A leucine on one of the target's helices offers a nonpolar foothold in a site otherwise crowded with charged side chains. The target is a nuclear pore complex subunit from a Bacteroidales bacterium, possibly a single domain of it, and the binder is a 64-residue minibinder. All structures and binding effects described here come from computation, and none has been measured.

Target sequence: MSAMIEPLVIQATHDCPDVILNKEMNCLEISGKALPENPKEFFNPIVDWIKEYAKEPNDETIISFKMEYINSASQKKIHDIILICKEIHERNNPVYIDWYYHPDDDGMKEEGETLSDLVKIPFRFFIY

Starting binder sequence: MLSLEEYRVLLRRLIREGGGFEFMSAFVKEMRRIGTPEARRTKRDMDDLYEELLREEAERRRRQ

Predicted starting complex, target first:
């Protein structure tokens, strides 16, 4: 029996998003502004968590992005996270990327569409 | 505009160097902005090429 992965919770700052990664509660969410001073330092624990989760994912994986802003370095890391989710999808395990954007934020909608084009797994788009 | 084979050479190098996502993100956004049937076909071809080359790079890294 594999160990249940411990939740990863990061509280938002001025330049880093909130992160809730909890397998037991089936809650995978990243929200807020992503412009960390050191992108590798901020995102590596998240990438590592998702890699470990992917070894034994829940029956259905939904990861939600509710981003107000994403700088280019963070866009690359989000792409990496979604590529790990694609590995789960390729093993016939249901995966959805829930991408939230404000109705008047065409740029954020475009970021989700770009990722959807490049990673080719199910995206679901929501206004909030 | 480069041919698809010229883009293959360029994009393979960029992926190995870590610049593939930035290039593709900008390329796809520009094709969407243009919006013509030709731009949509080019975008589709480049999206497919990117997926192919990402798989190629993952395989290369496994052999090392």
């Amino acid at each position: 029996m594999s160990a249940m992965i411990e939740p990863l919770v990061i509280q938002a700052t001025h330049d880093c998003p909130d992160v809730i990664l909890n397998k037991e509660m089936n809650c995978l969410e990243i929200s807020g502004k992503a412009l960390p001073e050191n992108p590798k330092e901020f995102f590596n624990p998240i990438v590592d968590w998702i890699k470990e989760y992917a070894k034994e994912p829940n029956d259905e994986t939904i990861i939600s992005f509710k981003m107000e802003y994403i700088n280019s370095a963070s866009q690359k890391k989000i792409h990496d996270i979604i590529l790990i989710c694609k590995e789960i999808h390729e093993r016939n395990n249901p995966v959805y990327i829930d991408w939230y954007y404000h109705p008047d934020d065409d740029g954020m909608k475009e970021e989700g569409e770009t990722l959807s084009d490049l990673v080719k797994i199910p995206f679901r788009f929501f206004i909030y | 505009m480069l041919s698809l084979e010229e883009y293959r050479v360029l994009l393979r190098r960029l992926i190995r160097e870590g610049g593939g996502f930035e290039f593709m993100s900008a390329f796809v956004k520009e094709m969407r902005r243009i919006g013509t049937p030709e731009a949509r076909r080019t975008k589709r071809d480049m999206d497919d090429l990117y997926e192919e080359l990402l798989r190629e790079e993952a395989e290369r890294r496994r052999r090392q």

Each variant is made by editing the parent, the best binder up to that point, and is compared with it.

Asparagine in place of Phe21, with arginine in place of Asp47, is predicted to be severely damaging. In the parent, Phe21 on helix 2 lies against target Gln75, Lys76, His79, Leu115 and Leu118, while Asp47 on helix 3 sits beside the like-charged target Asp117. The variant has no reliable pose. Loss of the ring is a plausible cause, though the edits are not separated.

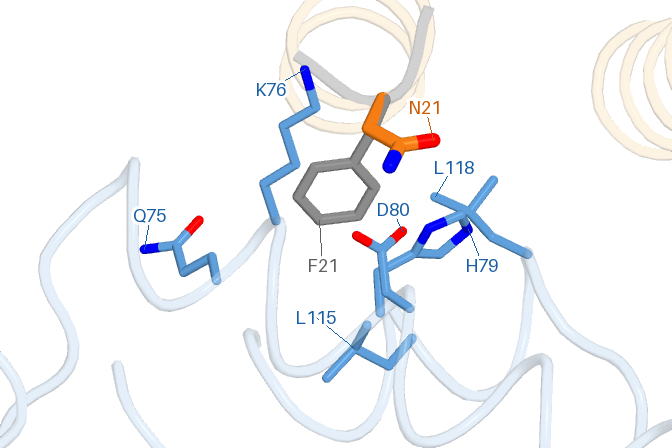
Asparagine in place of Phe21, overlaid on the parent's pose near target His79, Leu115 and Leu118, with the old side chain gray, the new one orange and target residues blue. Dashes in these pictures mark polar contacts in a single prediction; the text follows the consensus of the predictions, so the two can differ.

Isoleucine in place of Tyr50 is predicted to be very damaging. The tyrosine, on helix 3, rests on target His79 and Leu118, and without it the binder cannot be placed with confidence. A shorter, branched side chain probably cannot cover the same surface.

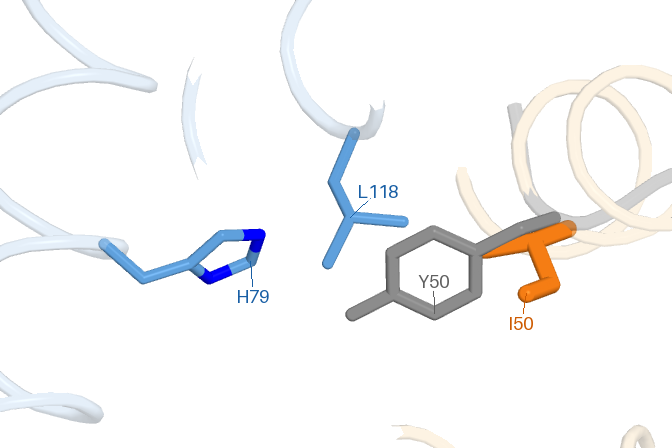
Isoleucine in place of Tyr50, overlaid on the parent's pose beside target His79 and Leu118.

Serine in place of Phe21 and leucine in place of Ser25 are together predicted to be highly damaging. Ser25, on helix 2, only grazes target Thr114 and Leu118. No dependable pose emerges, so added nonpolar bulk there apparently does not make up for the missing ring, and may itself interfere.

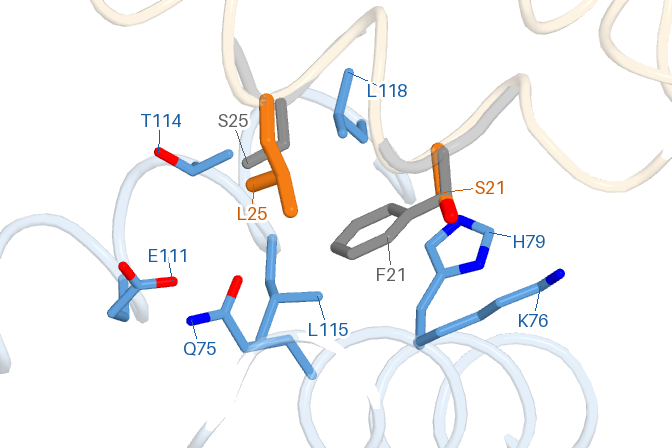
Serine in place of Phe21 and leucine in place of Ser25, overlaid on the parent's pose near target His79, Thr114 and Leu118.

With asparagine in place of Met24, the predicted effect is severely damaging. The helix 2 methionine leans on target Leu118, and the variant has no settled pose. A short polar amide is likely a poor partner for leucine.

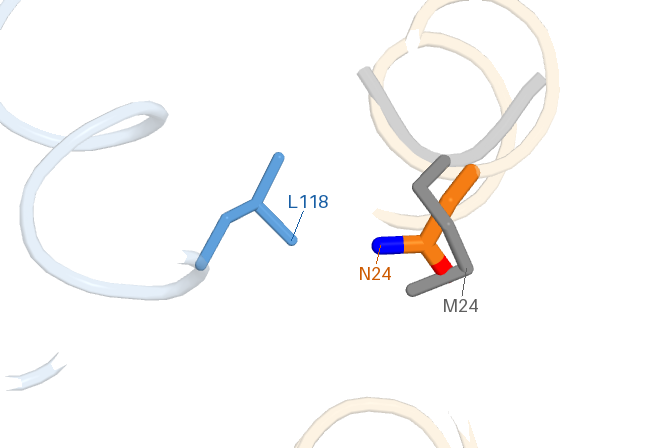
Asparagine in place of Met24, overlaid on the parent's pose beside target Leu118.

Tyrosine in place of Phe21, combined with valine in place of Asp48, is predicted to be damaging. The ring gains a hydroxyl, and helix 3 gives up the side chain that pairs with target Lys120. The pose is uncertain, but the penalty is smaller than with asparagine or serine at 21, perhaps because the ring survives.

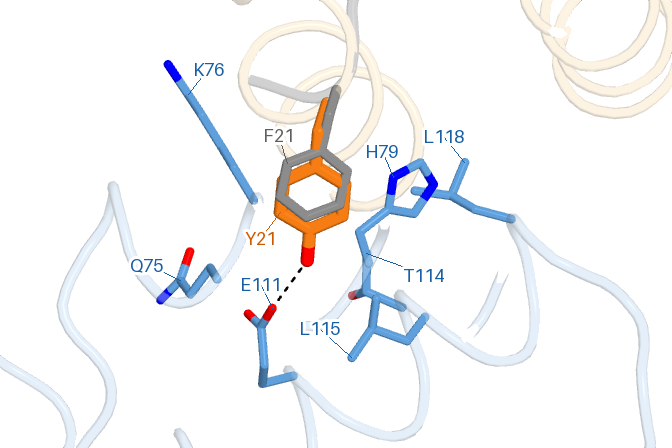
Tyrosine in place of Phe21, with target Gln75, Lys76, His79, Leu115 and Leu118.

Tryptophan in place of Gly18 is predicted to be strongly damaging. This loop glycine hydrogen-bonds to target Lys76 through its backbone. The variant finds no convincing pose, possibly because the large ring crowds the lysine or distorts the loop.

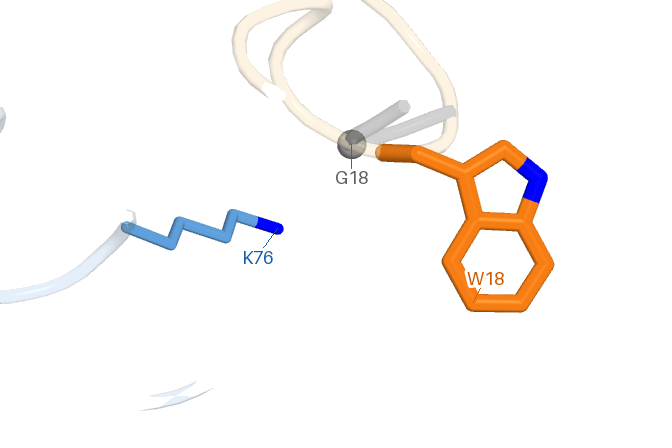
Tryptophan in place of Gly18, overlaid on the parent's pose beside target Lys76.

Pairing asparagine in place of Phe21 with lysine in place of Asp47 is predicted to be very damaging. Lysine, like arginine, could complement target Asp117, yet the pose is again unreliable. The asparagine shared by both variants is the likelier culprit, so neither says much about positive charge at 47.

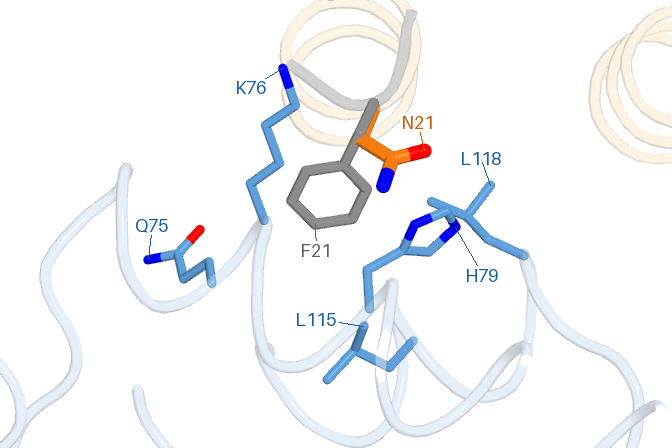
Asparagine in place of Phe21, overlaid on the parent's pose near target Gln75, His79, Leu115 and Leu118.

Serine in place of Arg32, with arginine in place of Lys43, is predicted to be severely damaging. Arg32, on helix 2, forms salt bridges with target Glu110 and Asp117 and a hydrogen bond with Thr114, while Lys43, on helix 3, also pairs with Asp117. No trustworthy pose remains. Serine lacks the reach and charge for this acidic patch, which may matter more than the conservative edit at 43.

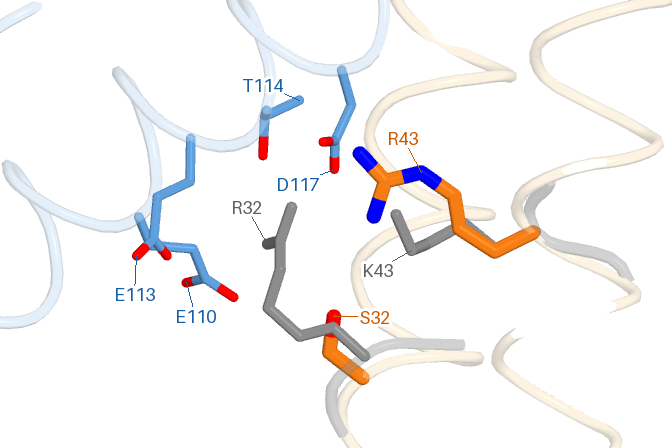
Serine in place of Arg32 and arginine in place of Lys43, overlaid on the parent's pose near target Glu110, Thr114 and Asp117.

Lysine in place of Tyr50 is also predicted to be highly damaging. The parent's packing against target His79 and Leu118 gives way to an uncertain pose. Together with the isoleucine result, this suggests that neither length nor hydrophobicity alone replaces the flat ring.

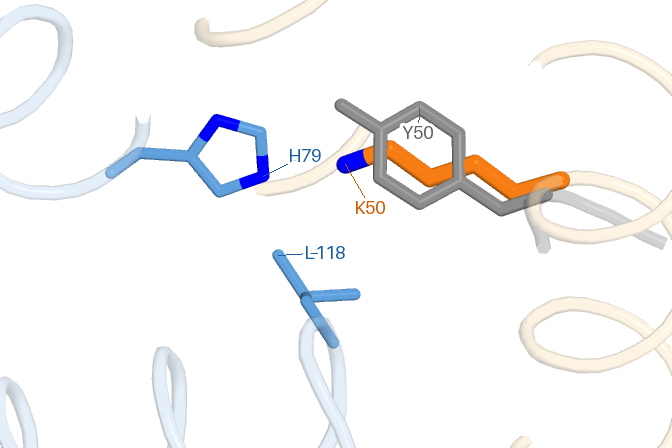
Lysine in place of Tyr50, overlaid on the parent's pose beside target His79 and Leu118.

For arginine in place of Met24 and valine in place of Lys43, the predicted result is very damaging. The edits bring a charge next to target Leu118 and remove the partner of Asp117. Either could explain why the binder cannot be docked with confidence.

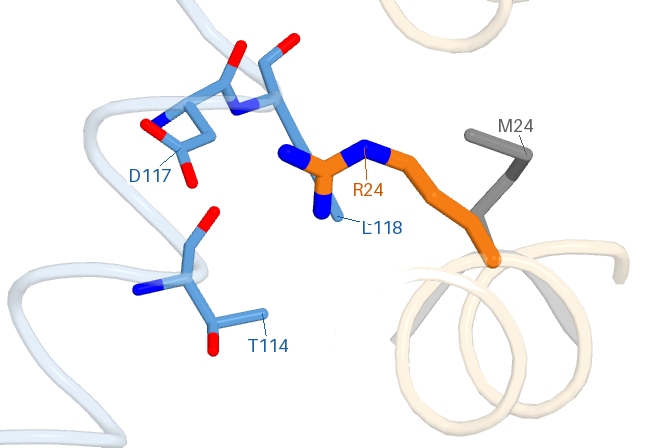
Arginine in place of Met24, overlaid on the parent's pose near target Thr114, Asp117 and Leu118.

Asparagine in place of Asp47, with phenylalanine in place of Asp48, is predicted to be advantageous. Asn47 trades a like-charge encounter with target Asp117 for a hydrogen bond to its backbone, and binder Lys43 now also packs against that residue. Phe48 gives up the salt bridge to target Lys120 and makes no lasting contact. Relief of repulsion is a reasonable explanation, although neither edit is isolated. This variant becomes the parent.

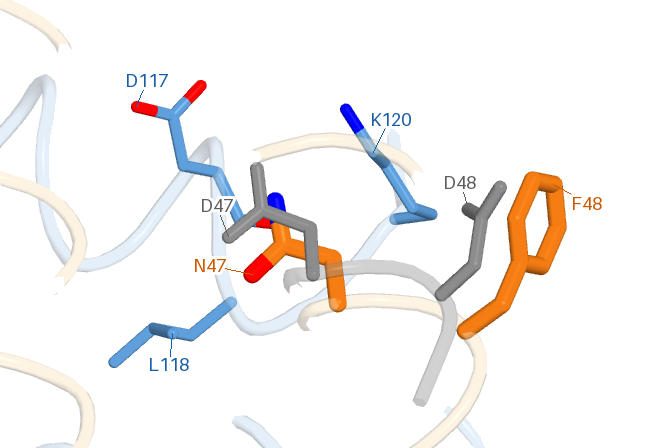
Asparagine in place of Asp47 and phenylalanine in place of Asp48, with target Asp117, Leu118 and Lys120.

Phenylalanine in place of both Arg32 and Glu51 is predicted to be strongly damaging. In the parent, Arg32 pairs with target Glu110 and Asp117, and Glu51 on helix 3 pairs with target Lys86, though it lies near Glu90. Uncharged rings cannot supply these salt bridges, which may be why no credible pose is found.

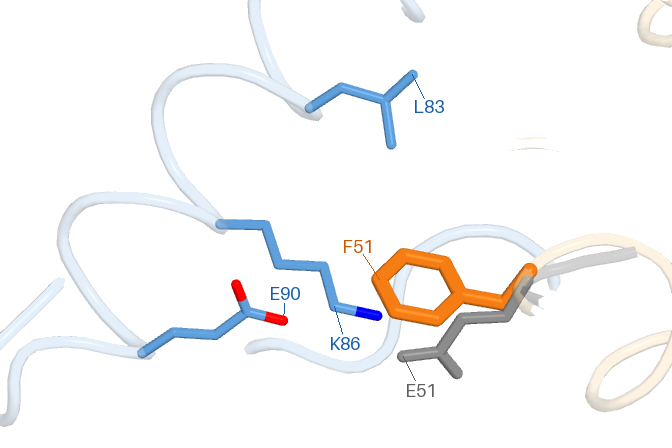
Phenylalanine in place of Glu51, overlaid on the parent's pose near target Leu83, Lys86 and Glu90.

Leucine in place of Asn47 is predicted to be advantageous. The backbone hydrogen bond is exchanged for packing against target Asp117 and Leu118. Binder Tyr50 gains a hydrogen bond to target His79, while Lys43 loses its packing on Asp117. A modest nonpolar side chain seems to suit the edge of the hydrophobic patch, and the edit is carried forward.

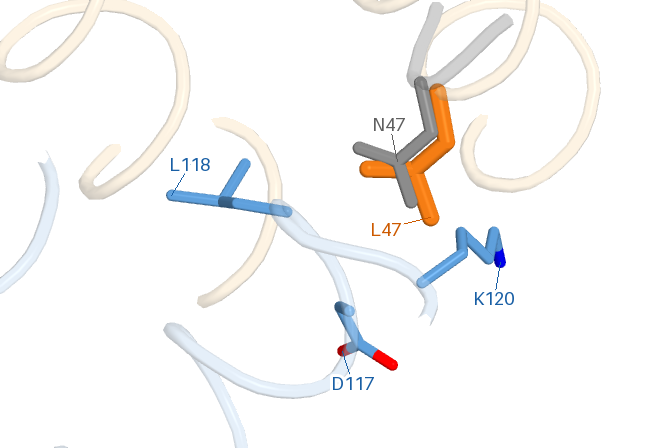
Leucine in place of Asn47, with target Asp117, Leu118 and Lys120.

With aspartate in place of both Gly18 and Glu51, the predicted effect is advantageous. Asp18 keeps the backbone hydrogen bond to target Lys76 and adds packing and a salt bridge with it, so the loop can evidently take a small side chain. The shorter Asp51 still pairs with target Lys86 but no longer sits close to Glu90. Either improvement in charge matching could be responsible, and both edits enter the parent.

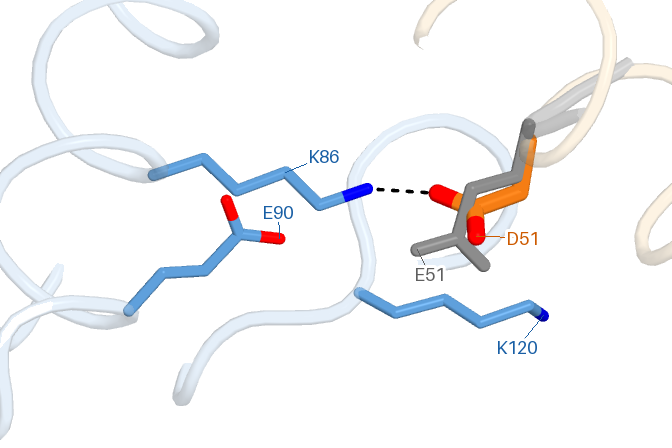
Aspartate in place of Glu51, with target Lys86, Glu90 and Lys120.

Phenylalanine in place of Leu47 is predicted to be severely damaging. The ring still touches target Leu118 but lies against Lys120 instead of Asp117, and binder Asp18 loses its salt bridge to target Lys76. The larger side chain may nudge the binder out of position, though these changes do not fully explain so large a penalty.

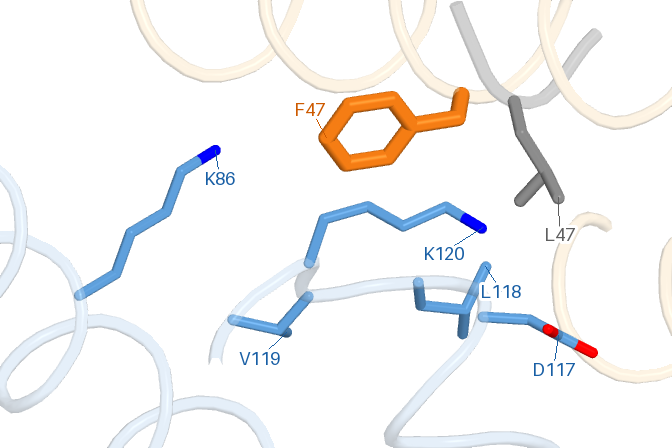
Phenylalanine in place of Leu47, with target Asp117, Leu118 and Lys120.

Threonine in place of Ser25, together with methionine in place of Lys43, is predicted to be damaging. Thr25 only brushes target Leu118, and Met43 forfeits the salt bridge to Asp117 without finding another partner. Binder Asp51 gains packing on target Lys120, but on helix 2, Val28 leaves target Asp117 and Lys29 leaves Glu110 and Glu111. The hold on the acidic patch appears to loosen, with neither edit singled out.

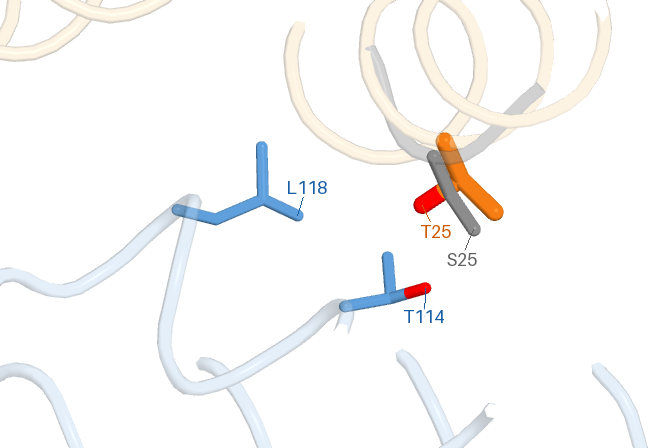
Threonine in place of Ser25, with target Thr114 and Leu118.

Lysine in place of Phe21 and phenylalanine in place of Tyr50 are jointly predicted to be very damaging. The binder adopts a different pose, in which Lys21 pairs with the target's Glu24 and Phe50 just grazes the target's Met25. Both abandon target His79 and Leu118. A charge at 21 probably suits that patch poorly, and the worth of the tyrosine hydroxyl remains unresolved.

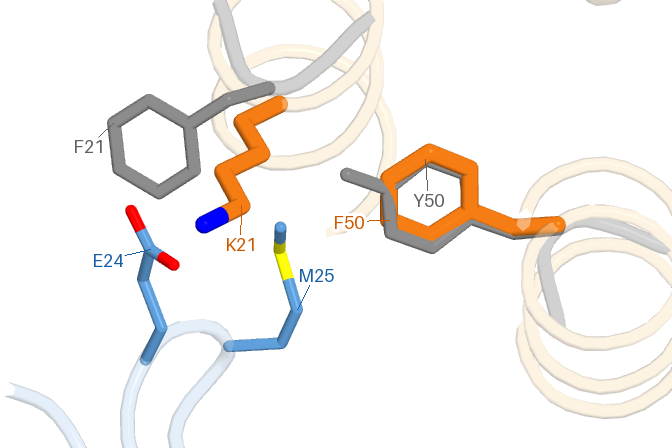
Lysine in place of Phe21 and phenylalanine in place of Tyr50, with the parent overlaid on the variant's pose near target Glu24 and Met25.

Glutamine in place of Glu22 is predicted to be tolerated, with essentially no change. Glu22, on helix 2, lies against target Lys76 and forms a salt bridge with it, whereas Gln22 only skims target Ser72 and Lys76. Binder Asp18 also loses its backbone hydrogen bond, but its charge may be enough to satisfy the lysine. The parent is retained.

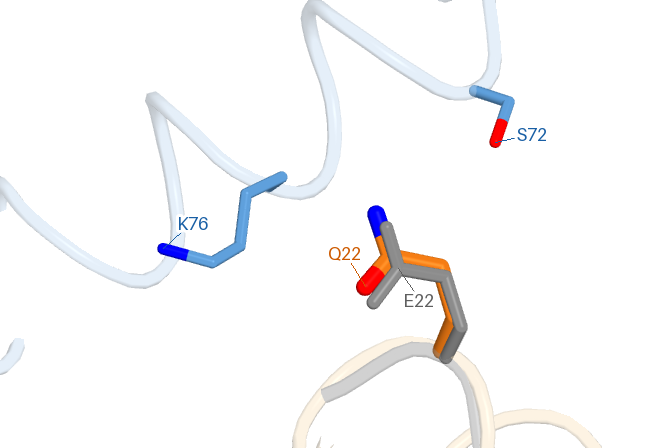
Glutamine in place of Glu22, with target Ser72 and Lys76.

Alanine in place of Leu47, with lysine in place of Arg55, is predicted to be tolerated and about neutral. Ala47 makes only slight contact with target Asp117. Lys55, on helix 3, keeps the arginine's salt bridge to target Glu90 and its proximity to the like-charged Lys86. Binder Val28, Lys43 and Tyr50 gain packing on target Thr114, Asp117 and His79, respectively, while Arg32 loses its hydrogen bond to Thr114. Neighboring contacts may offset the smaller side chain, and the parent stays unchanged.

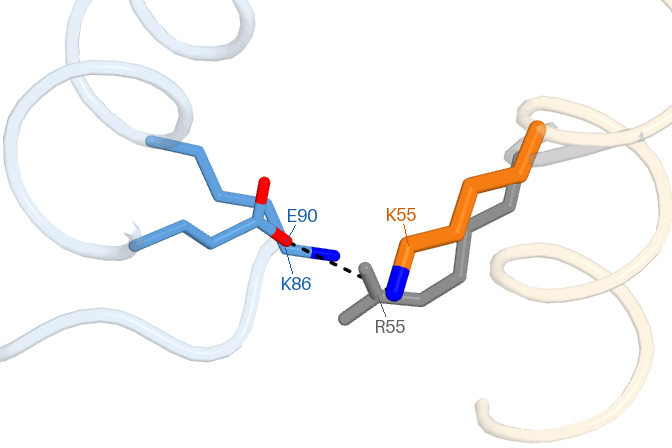
Lysine in place of Arg55, with target Lys86 and Glu90.

The best design overall has aspartate in place of Gly18, leucine in place of Asp47, phenylalanine in place of Asp48 and aspartate in place of Glu51. It is predicted to be far better than the starting binder, and its interface is modelled with confidence.

Final binder sequence: MLSLEEYRVLLRRLIREDGGFEFMSAFVKEMRRIGTPEARRTKRDMLFLYDELLREEAERRRRQ

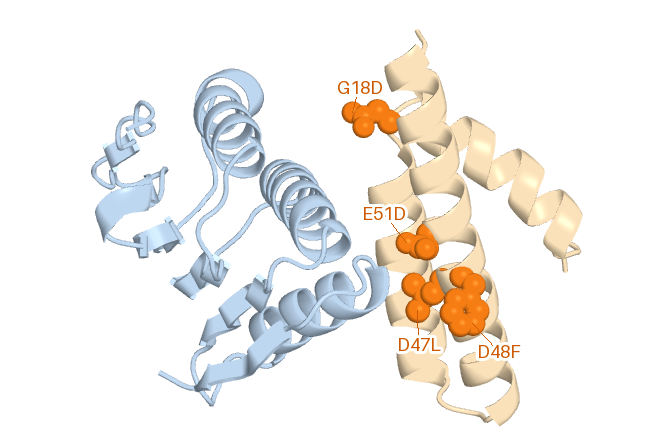
The whole final complex, with the target pale blue, the binder pale orange and side chains that differ from the start shown as orange spheres.

Against this target, the predictions favor a nonpolar core on target His79, Leu115 and Leu118, supplied by binder Phe21, Met24 and Tyr50. Single edits support this at 24 and 50, while the evidence at 21 comes from paired edits. Position 47 does best with leucine or, in one paired variant, alanine.

Around that core, the predictions favor matched charges. Binder Lys29, Arg32 and Lys43 face target Glu110, Glu111 and Asp117, and aspartates at 18 and 51 meet target Lys76 and Lys86. The salt bridges from binder positions 22 and 48 appear dispensable, and 55 seems to accept arginine or lysine. The changes to avoid are large rings at 18 or 47, polar replacements at 21 or 24, loss of the ring at 50, and probably an acid at 47 or loss of positive charge at 32 or 43.